# Designing a nanobody against an MTH865-like protein

How can a binder grip greasy side chains while satisfying the charges and backbone groups around them? That is the problem posed by this site on an MTH865-like family protein from Euryarchaeota, where leucine and isoleucine lie among acidic and basic residues. Every structure and outcome here is a computed prediction, with nothing measured at the bench.

Target sequence: MSVKEDIRTQIIRELKHAKFPIDTPEKLLGSFPDGGQTTCRSGDIVLTVQDASKIIKPNDFPFKSSQEVAKVIVDRAGL

Starting nanobody (VHH): DVQLVESGGGLVQPGGSLRLSCAASESIADWKVAAWYRQGPGEQRELVAVIQDEGNPNYADSVKGRFTISRDNAKNMVYLLMSNLRPEDTAVYYCNRFLRAPWGQGTQVTVSS

Computed backbone of the complex, before any changes:
Amino acid sequence: MSVKEDIRTQIIRELKHAKFPIDTPEKLLGSFPDGGQTTCRSGDIVLTVQDASKIIKPNDFPFKSSQEVAKVIVDRAGL
Amino acid sequence: DVQLVESGGGLVQPGGSLRLSCAASESIADWKVAAWYRQGPGEQRELVAVIQDEGNPNYADSVKGRFTISRDNAKNMVYLLMSNLRPEDTAVYYCNRFLRAPWGQGTQVTVSS
């Protein structure tokens, strides 16, 4: 499993109980179990949700699914 | 492996300014995100600023309004302009391709009251 797919899968899992659409940065952070401190790890990559939020753009909102959140983060981070 | 050389650090008084530079051994044109991190004594490395390939910067709340990140893809350089420095900004500063090994040696910034 690639680092990209591993991180994507973890983001989707951490958003299992999130309510969509997610239409603000504040709601995005609050949708993760540990908020911004929620952490995904694969190999040498340690990605917190707080750090991932810094590469999200206003035009990314609203997110309609956990798959959409994960795709944007993984692609934007260059994974 | 890419090599990263950070420079521009030093000892500065509170309220002072420094400009950090990061030279990469390869083209950074393919970097979707370029970043500066810092690590204080006994602390984890923390994200300070990011800039995307289209020039969309973002900052940690603790430095917003005081720091400016920029990149020059033609020169393979990433910069961090730090203004109004505070003692809590004391750390080793690293540039990076957003959480990617390898890391450079960093450049020490010391803000002495």

Numbering runs sequentially along each chain, without an antibody scheme. CDR1, CDR2 and CDR3 are the nanobody's variable loops. Each candidate mutates the parent sequence, meaning the best binder so far, and is compared with it.

## CDR3 and the CDR2 edge

Q: What comes of E to H at position 54 (CDR2) with F to W at position 98 (CDR3)?

A: A large predicted loss, with no reliable binding pose. In the parent, E54 forms a salt bridge with target K57, and F98 rests against target L47, I55 and A77. Losing the charge or enlarging the ring could each be responsible.

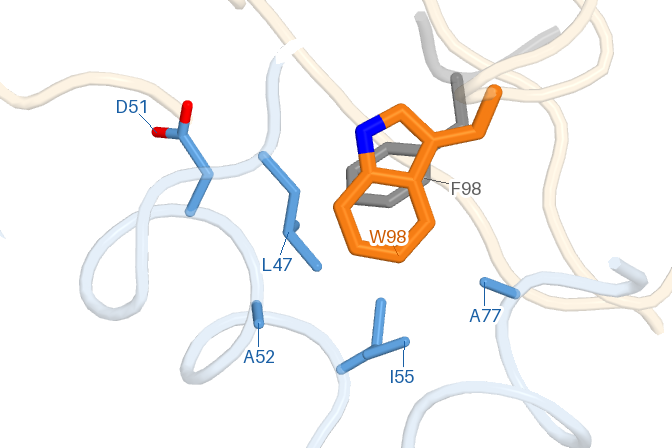
F to W at position 98 near target L47, I55 and A77, with the old side chain gray, the new one orange and target residues blue. Each close-up shows one of several predicted models, with close polar atoms joined by dashes; some don't hold up in repeat predictions, and the text doesn't count them.

Q: How does R to D at position 100, in CDR3, fare?

A: Predicted affinity is lower. Binder R100 lies against target G78 and hydrogen-bonds to its backbone, whereas aspartate only grazes target A77. Binder L99 picks up target I45, but the charge reversal may be unwelcome near backbone carbonyls.

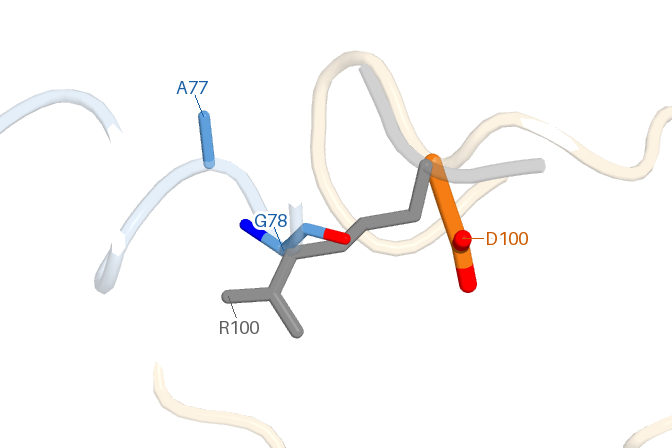
R to D at position 100 near target A77 and G78, with the old binder overlaid on the new pose.

Q: And R to S at position 100?

A: Predicted binding is essentially unchanged. Serine makes no lasting target contact, and binder L99 again reaches target I45. Since the G78 contacts vanish here too, aspartate's penalty probably comes from its negative charge.

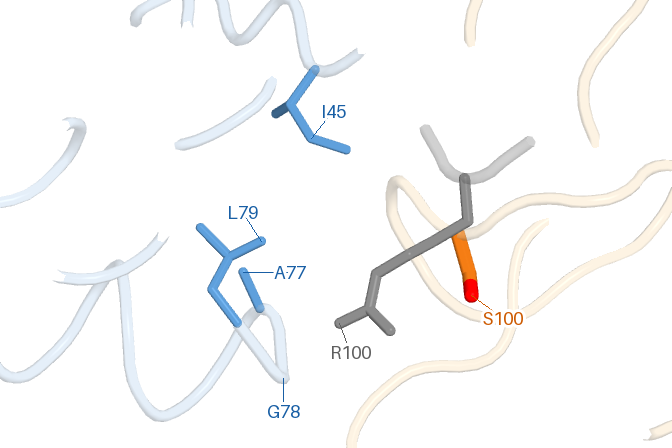
R to S at position 100 near target I45, A77 and G78.

Q: What about F to L at position 98 with R to Q at position 100?

A: This candidate ranks far lower, and no convincing complex emerges. Position 100 tolerates neutral serine, so suspicion falls on losing the ring that covers target L47, I55 and A77, though neither mutation is isolated.

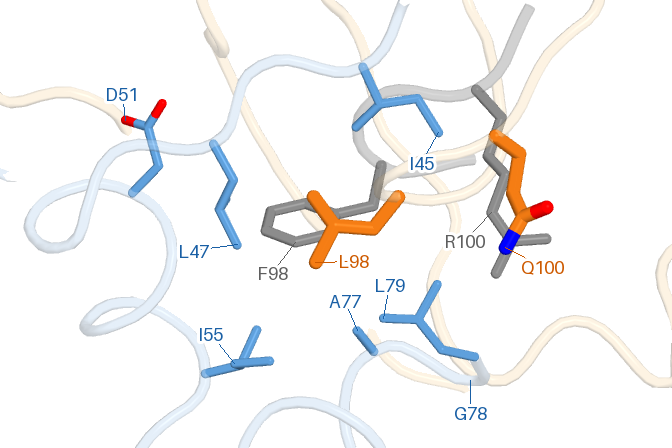
F to L at position 98 and R to Q at position 100 near target L47, I55 and G78.

Q: What does N to H at position 56, in CDR2, do?

A: The ranking hardly moves. Asparagine only brushes target K57, while histidine meets target P58 and binder Q52 gains a hydrogen bond to K57. These contacts appear to add little, and the starting design remains the parent.

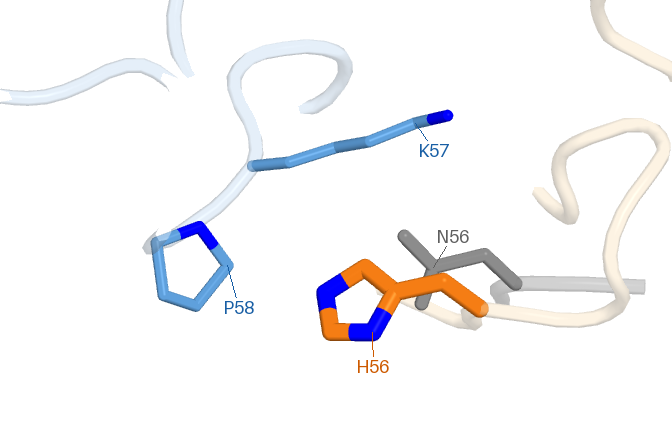
N to H at position 56 beside target K57 and P58.

Q: What follows from Q to L at position 52 (CDR2) with A to R at position 101 (CDR3)?

A: The pair is predicted to bind more tightly and becomes the parent sequence. Binder Q52 hydrogen-bonds to the backbone of target I55 and touches K57 and R76; leucine instead makes nonpolar contact with I55 and K57. Binder R101 forms a salt bridge with target D44, where alanine has no stable contact. Either could drive the gain, which comes despite binder L47 and Y59 letting go of target K54.

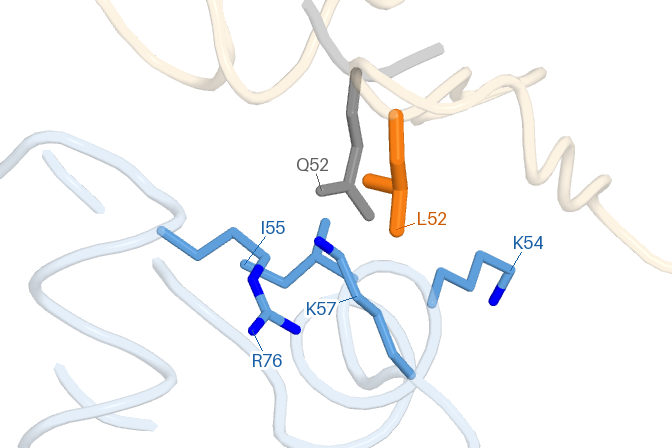
Q to L at position 52 among target I55, K57 and R76.

## Around the target's I55, K54 and K57

Q: How does V to Q at position 33 (CDR1) fare with R to N at position 101?

A: The predicted effect is strongly negative, leaving no trustworthy pose. In the parent, V33 contacts target I55 and R76, and R101 pairs with target D44. The candidate puts a polar group at a greasy contact and removes a charge, so the cause is ambiguous.

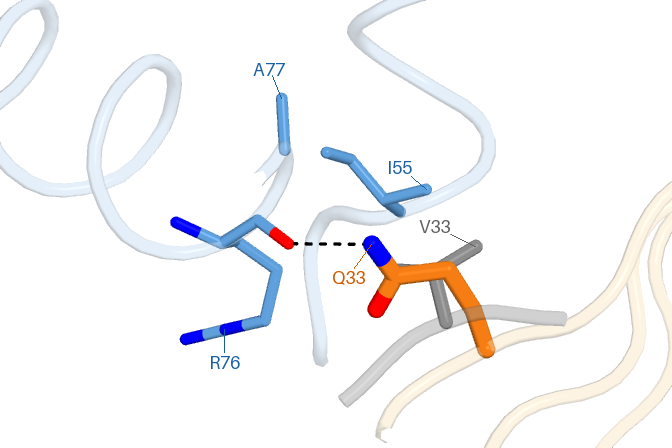
V to Q at position 33 near target I55, R76 and A77.

Q: What happens with V to A at position 50, in CDR2?

A: It is predicted to bind more weakly. Valine sits against target K54, which alanine scarcely reaches. Binder L47 regains contact with K54, but binder D53 loses a salt bridge to target K57. A lysine's long hydrocarbon stem offers a packing surface, and alanine is probably too small to use it.

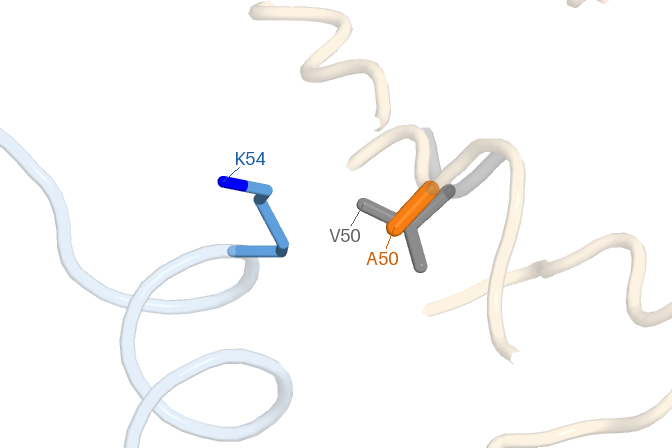
V to A at position 50 beside target K54.

Q: What about E to D at position 54?

A: A predicted gain, and the mutation is carried forward. Both binder side chains form a salt bridge with target K57, although aspartate lacks glutamate's additional packing there. A shorter, less flexible chain may cost less to hold in place, but the contacts alone do not explain the result.

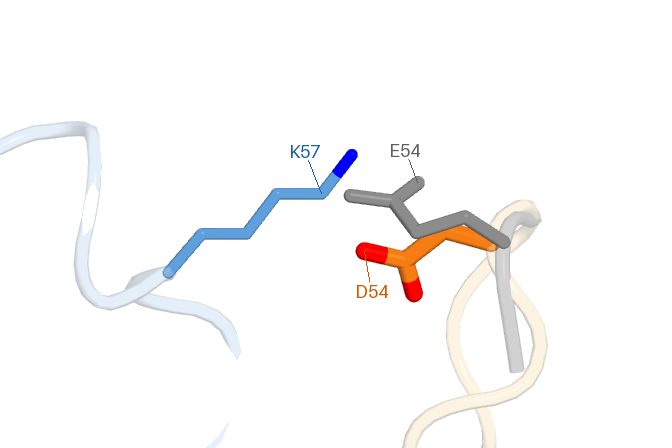
E to D at position 54 beside target K57.

Q: How does V to M at position 50 compare?

A: Predicted affinity is far lower, and the binder finds no dependable pose. Methionine may be too long for the space valine fills against target K54. Together with alanine, this suggests a narrow size preference.

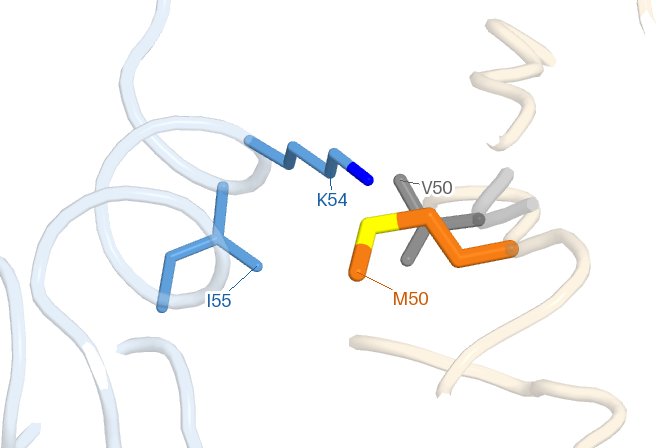
V to M at position 50 near target K54 and I55.

## The target strand and the CDR2 rim

Q: What is the effect of L to G at position 99, in CDR3?

A: The candidate ranks far higher and becomes the parent sequence. Leucine rests on target I45 and L47, whereas glycine makes a backbone-to-backbone hydrogen bond with target V46. Removing the side chain plausibly lets the loop settle against the target's strand.

Contacts shift elsewhere too. Binder K32 reaches target G78, binder L52 moves from target K57 to R76, and binder Y59 recovers its backbone hydrogen bond to target K54. Binder V33 loses target R76, and binder D53 loses its salt bridge to K57.

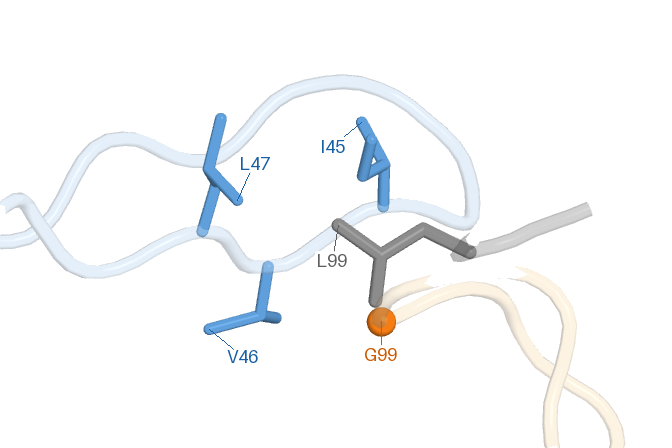
L to G at position 99 alongside target I45, V46 and L47.

Q: What does N to I at position 56 do?

A: Predicted affinity stays about level. Both side chains only skim target K57, so the added hydrophobic surface probably has little to bury itself against.

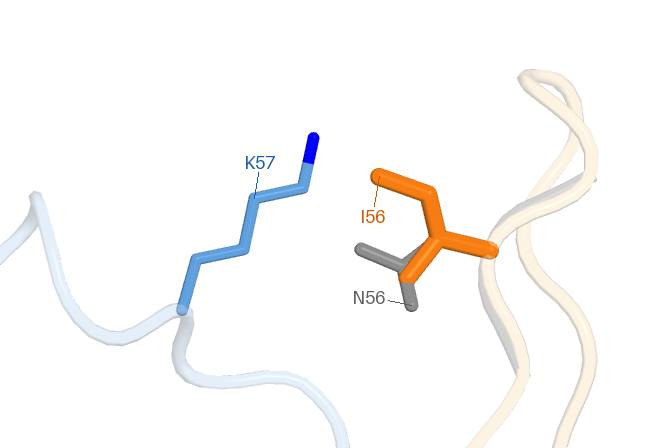
N to I at position 56 near target K57.

Q: And N to S at position 56 with P to A at position 57, both in CDR2?

A: The predicted effect is neutral. Serine, like asparagine, is only just in reach of target K57, and neither residue at binder position 57 holds a target contact. The proline's rigidity seems dispensable.

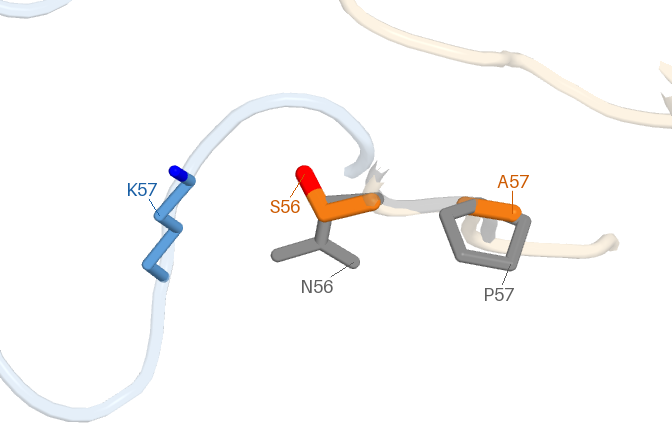
N to S at position 56 and P to A at position 57 near target K57.

Q: How does N to S at position 58, in CDR2, fare?

A: It ranks about the same. Serine keeps asparagine's packing against target K54 and its hydrogen bond to that residue's backbone, while binder V33 adds contact with target A77. Either small polar group appears able to do the job.

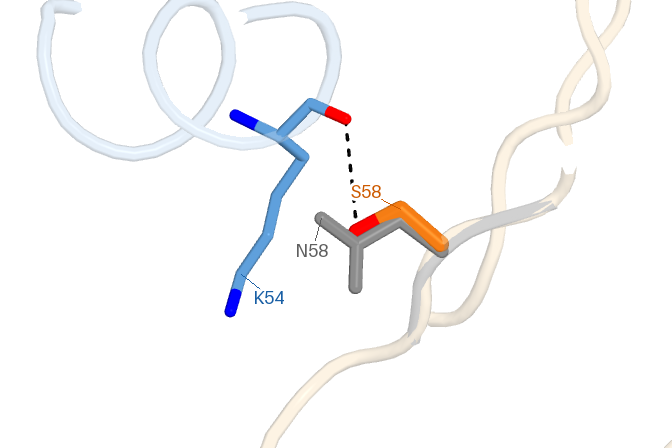
N to S at position 58 beside target K54.

Q: What about N to S at position 56 alone?

A: There is no appreciable predicted change, so the parent stays. Contact with target K57 remains marginal, consistent with a position on the rim of the interface.

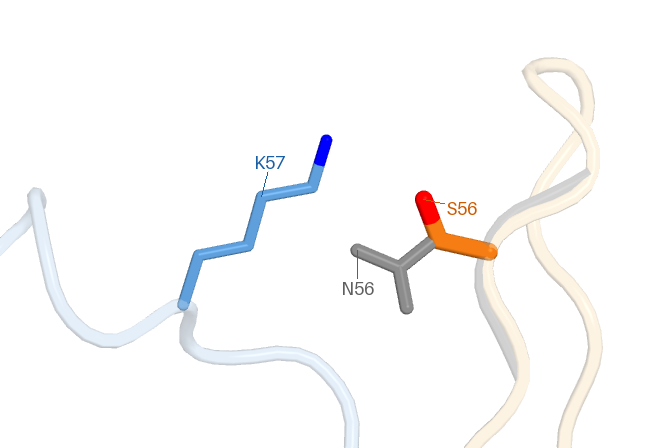
N to S at position 56 near target K57.

## The nonpolar patch around the target's I55

Q: What comes of L to F at position 52 with F to I at position 98?

A: A predicted loss. Binder F52 keeps target I55 and R76 and adds K57. Binder I98 keeps target I55 and A77 but loses the ring's contacts with L47 and D51. Binder D61 also loses a salt bridge to target K54, and binder D1 comes near the like-charged target D44. Poorer coverage of the patch is a plausible cause, but the mutations are not separated.

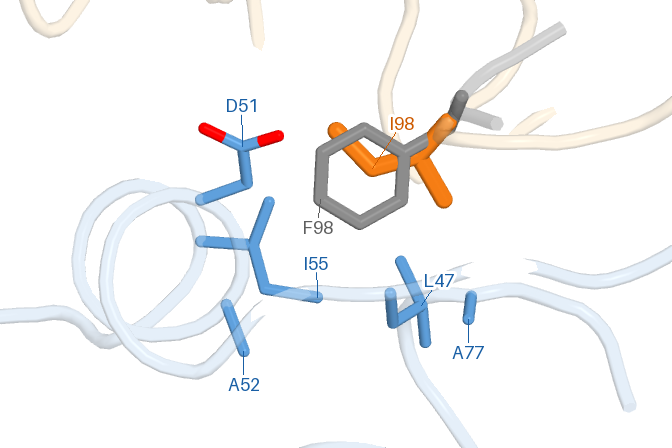
F to I at position 98 among target L47, D51, I55 and A77.

Q: How does L to W at position 52 fare with N to D at position 58?

A: The pair is predicted to bind much more weakly. Tryptophan retains target I55 and R76 and adds a hydrogen bond to the R76 backbone. Aspartate loses asparagine's bond to the target K54 backbone, perhaps because a carboxylate cannot donate one. Binder V33, V50 and D54 also lose their respective contacts with target I55, K54 and K57. Either mutation could be unsettling the interface.

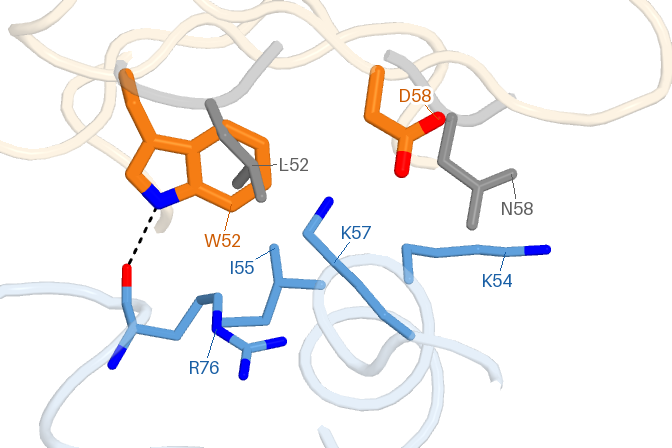
L to W at position 52 and N to D at position 58 near target K54, I55 and R76.

Q: What does F to Y at position 98 do?

A: Predicted affinity is lower. Tyrosine still covers target L47, I55 and A77 and hydrogen-bonds to the backbone of target D51. However, binder G99 and R101 lose their hydrogen bonds to the backbone at target V46 and G43, and binder R100 leaves target I45. Accommodating the hydroxyl may pull CDR3 away from the strand.

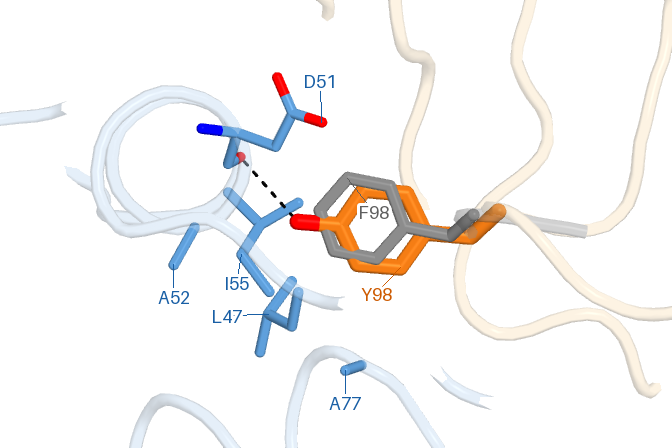
F to Y at position 98 among target L47, D51, I55 and A77.

Q: What about L to I at position 52 with R to Y at position 101?

A: This candidate ranks lower. Isoleucine preserves contact with target I55 and R76. Tyrosine keeps the packing and backbone pairing with target D44, but loses arginine's salt bridge there and its hydrogen bond to target G43. Binder D61 also parts from target K54. The missing positive charge is a likely contributor, though it is not tested alone.

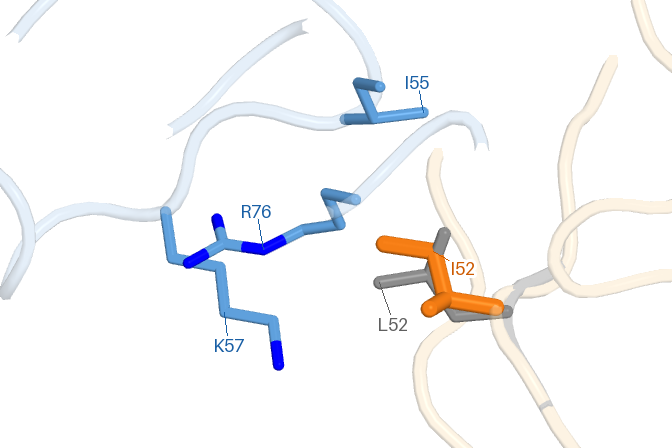
L to I at position 52 near target I55, K57 and R76.

## What this target wants

The best design carries Q to L at position 52, E to D at position 54, L to G at position 99 and A to R at position 101. It ranks far higher than the start, with a confidently predicted interface.

Best sequence: DVQLVESGGGLVQPGGSLRLSCAASESIADWKVAAWYRQGPGEQRELVAVILDDGNPNYADSVKGRFTISRDNAKNMVYLLMSNLRPEDTAVYYCNRFGRRPWGQGTQVTVSS

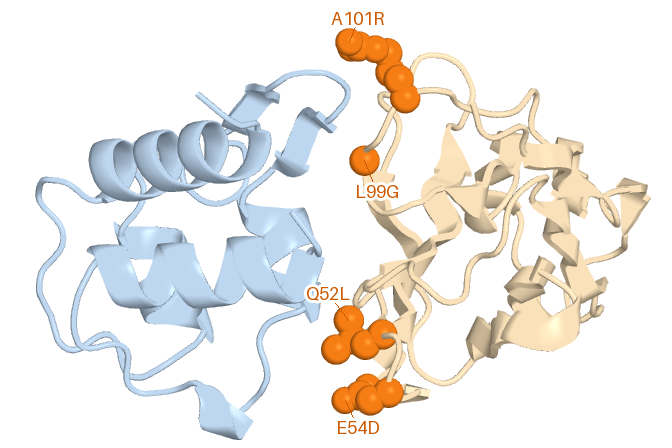
The whole complex, with the target pale blue, the binder pale orange and side chains that differ from the start as orange spheres.

The predictions favor a closely fitted nonpolar center: binder F98 over target L47, I55 and A77, V33 and L52 against target I55, and V50 against target K54. Along the target's strand, they favor glycine at binder position 99, whose backbone bonds to target V46.

Around this center, they favor complementary charges, with binder D54 facing target K57 and binder R101 facing target D44. The evidence for L52 and R101 comes only from paired mutations. A small hydrogen-bond donor suits position 58, while positions 56 and 57 appear permissive.

The predictions argue against shrinking or lengthening V50, placing aspartate at position 100, or replacing F98, even with tyrosine. An extra contact is no guarantee of a predicted gain, particularly when it comes at the expense of backbone hydrogen bonds.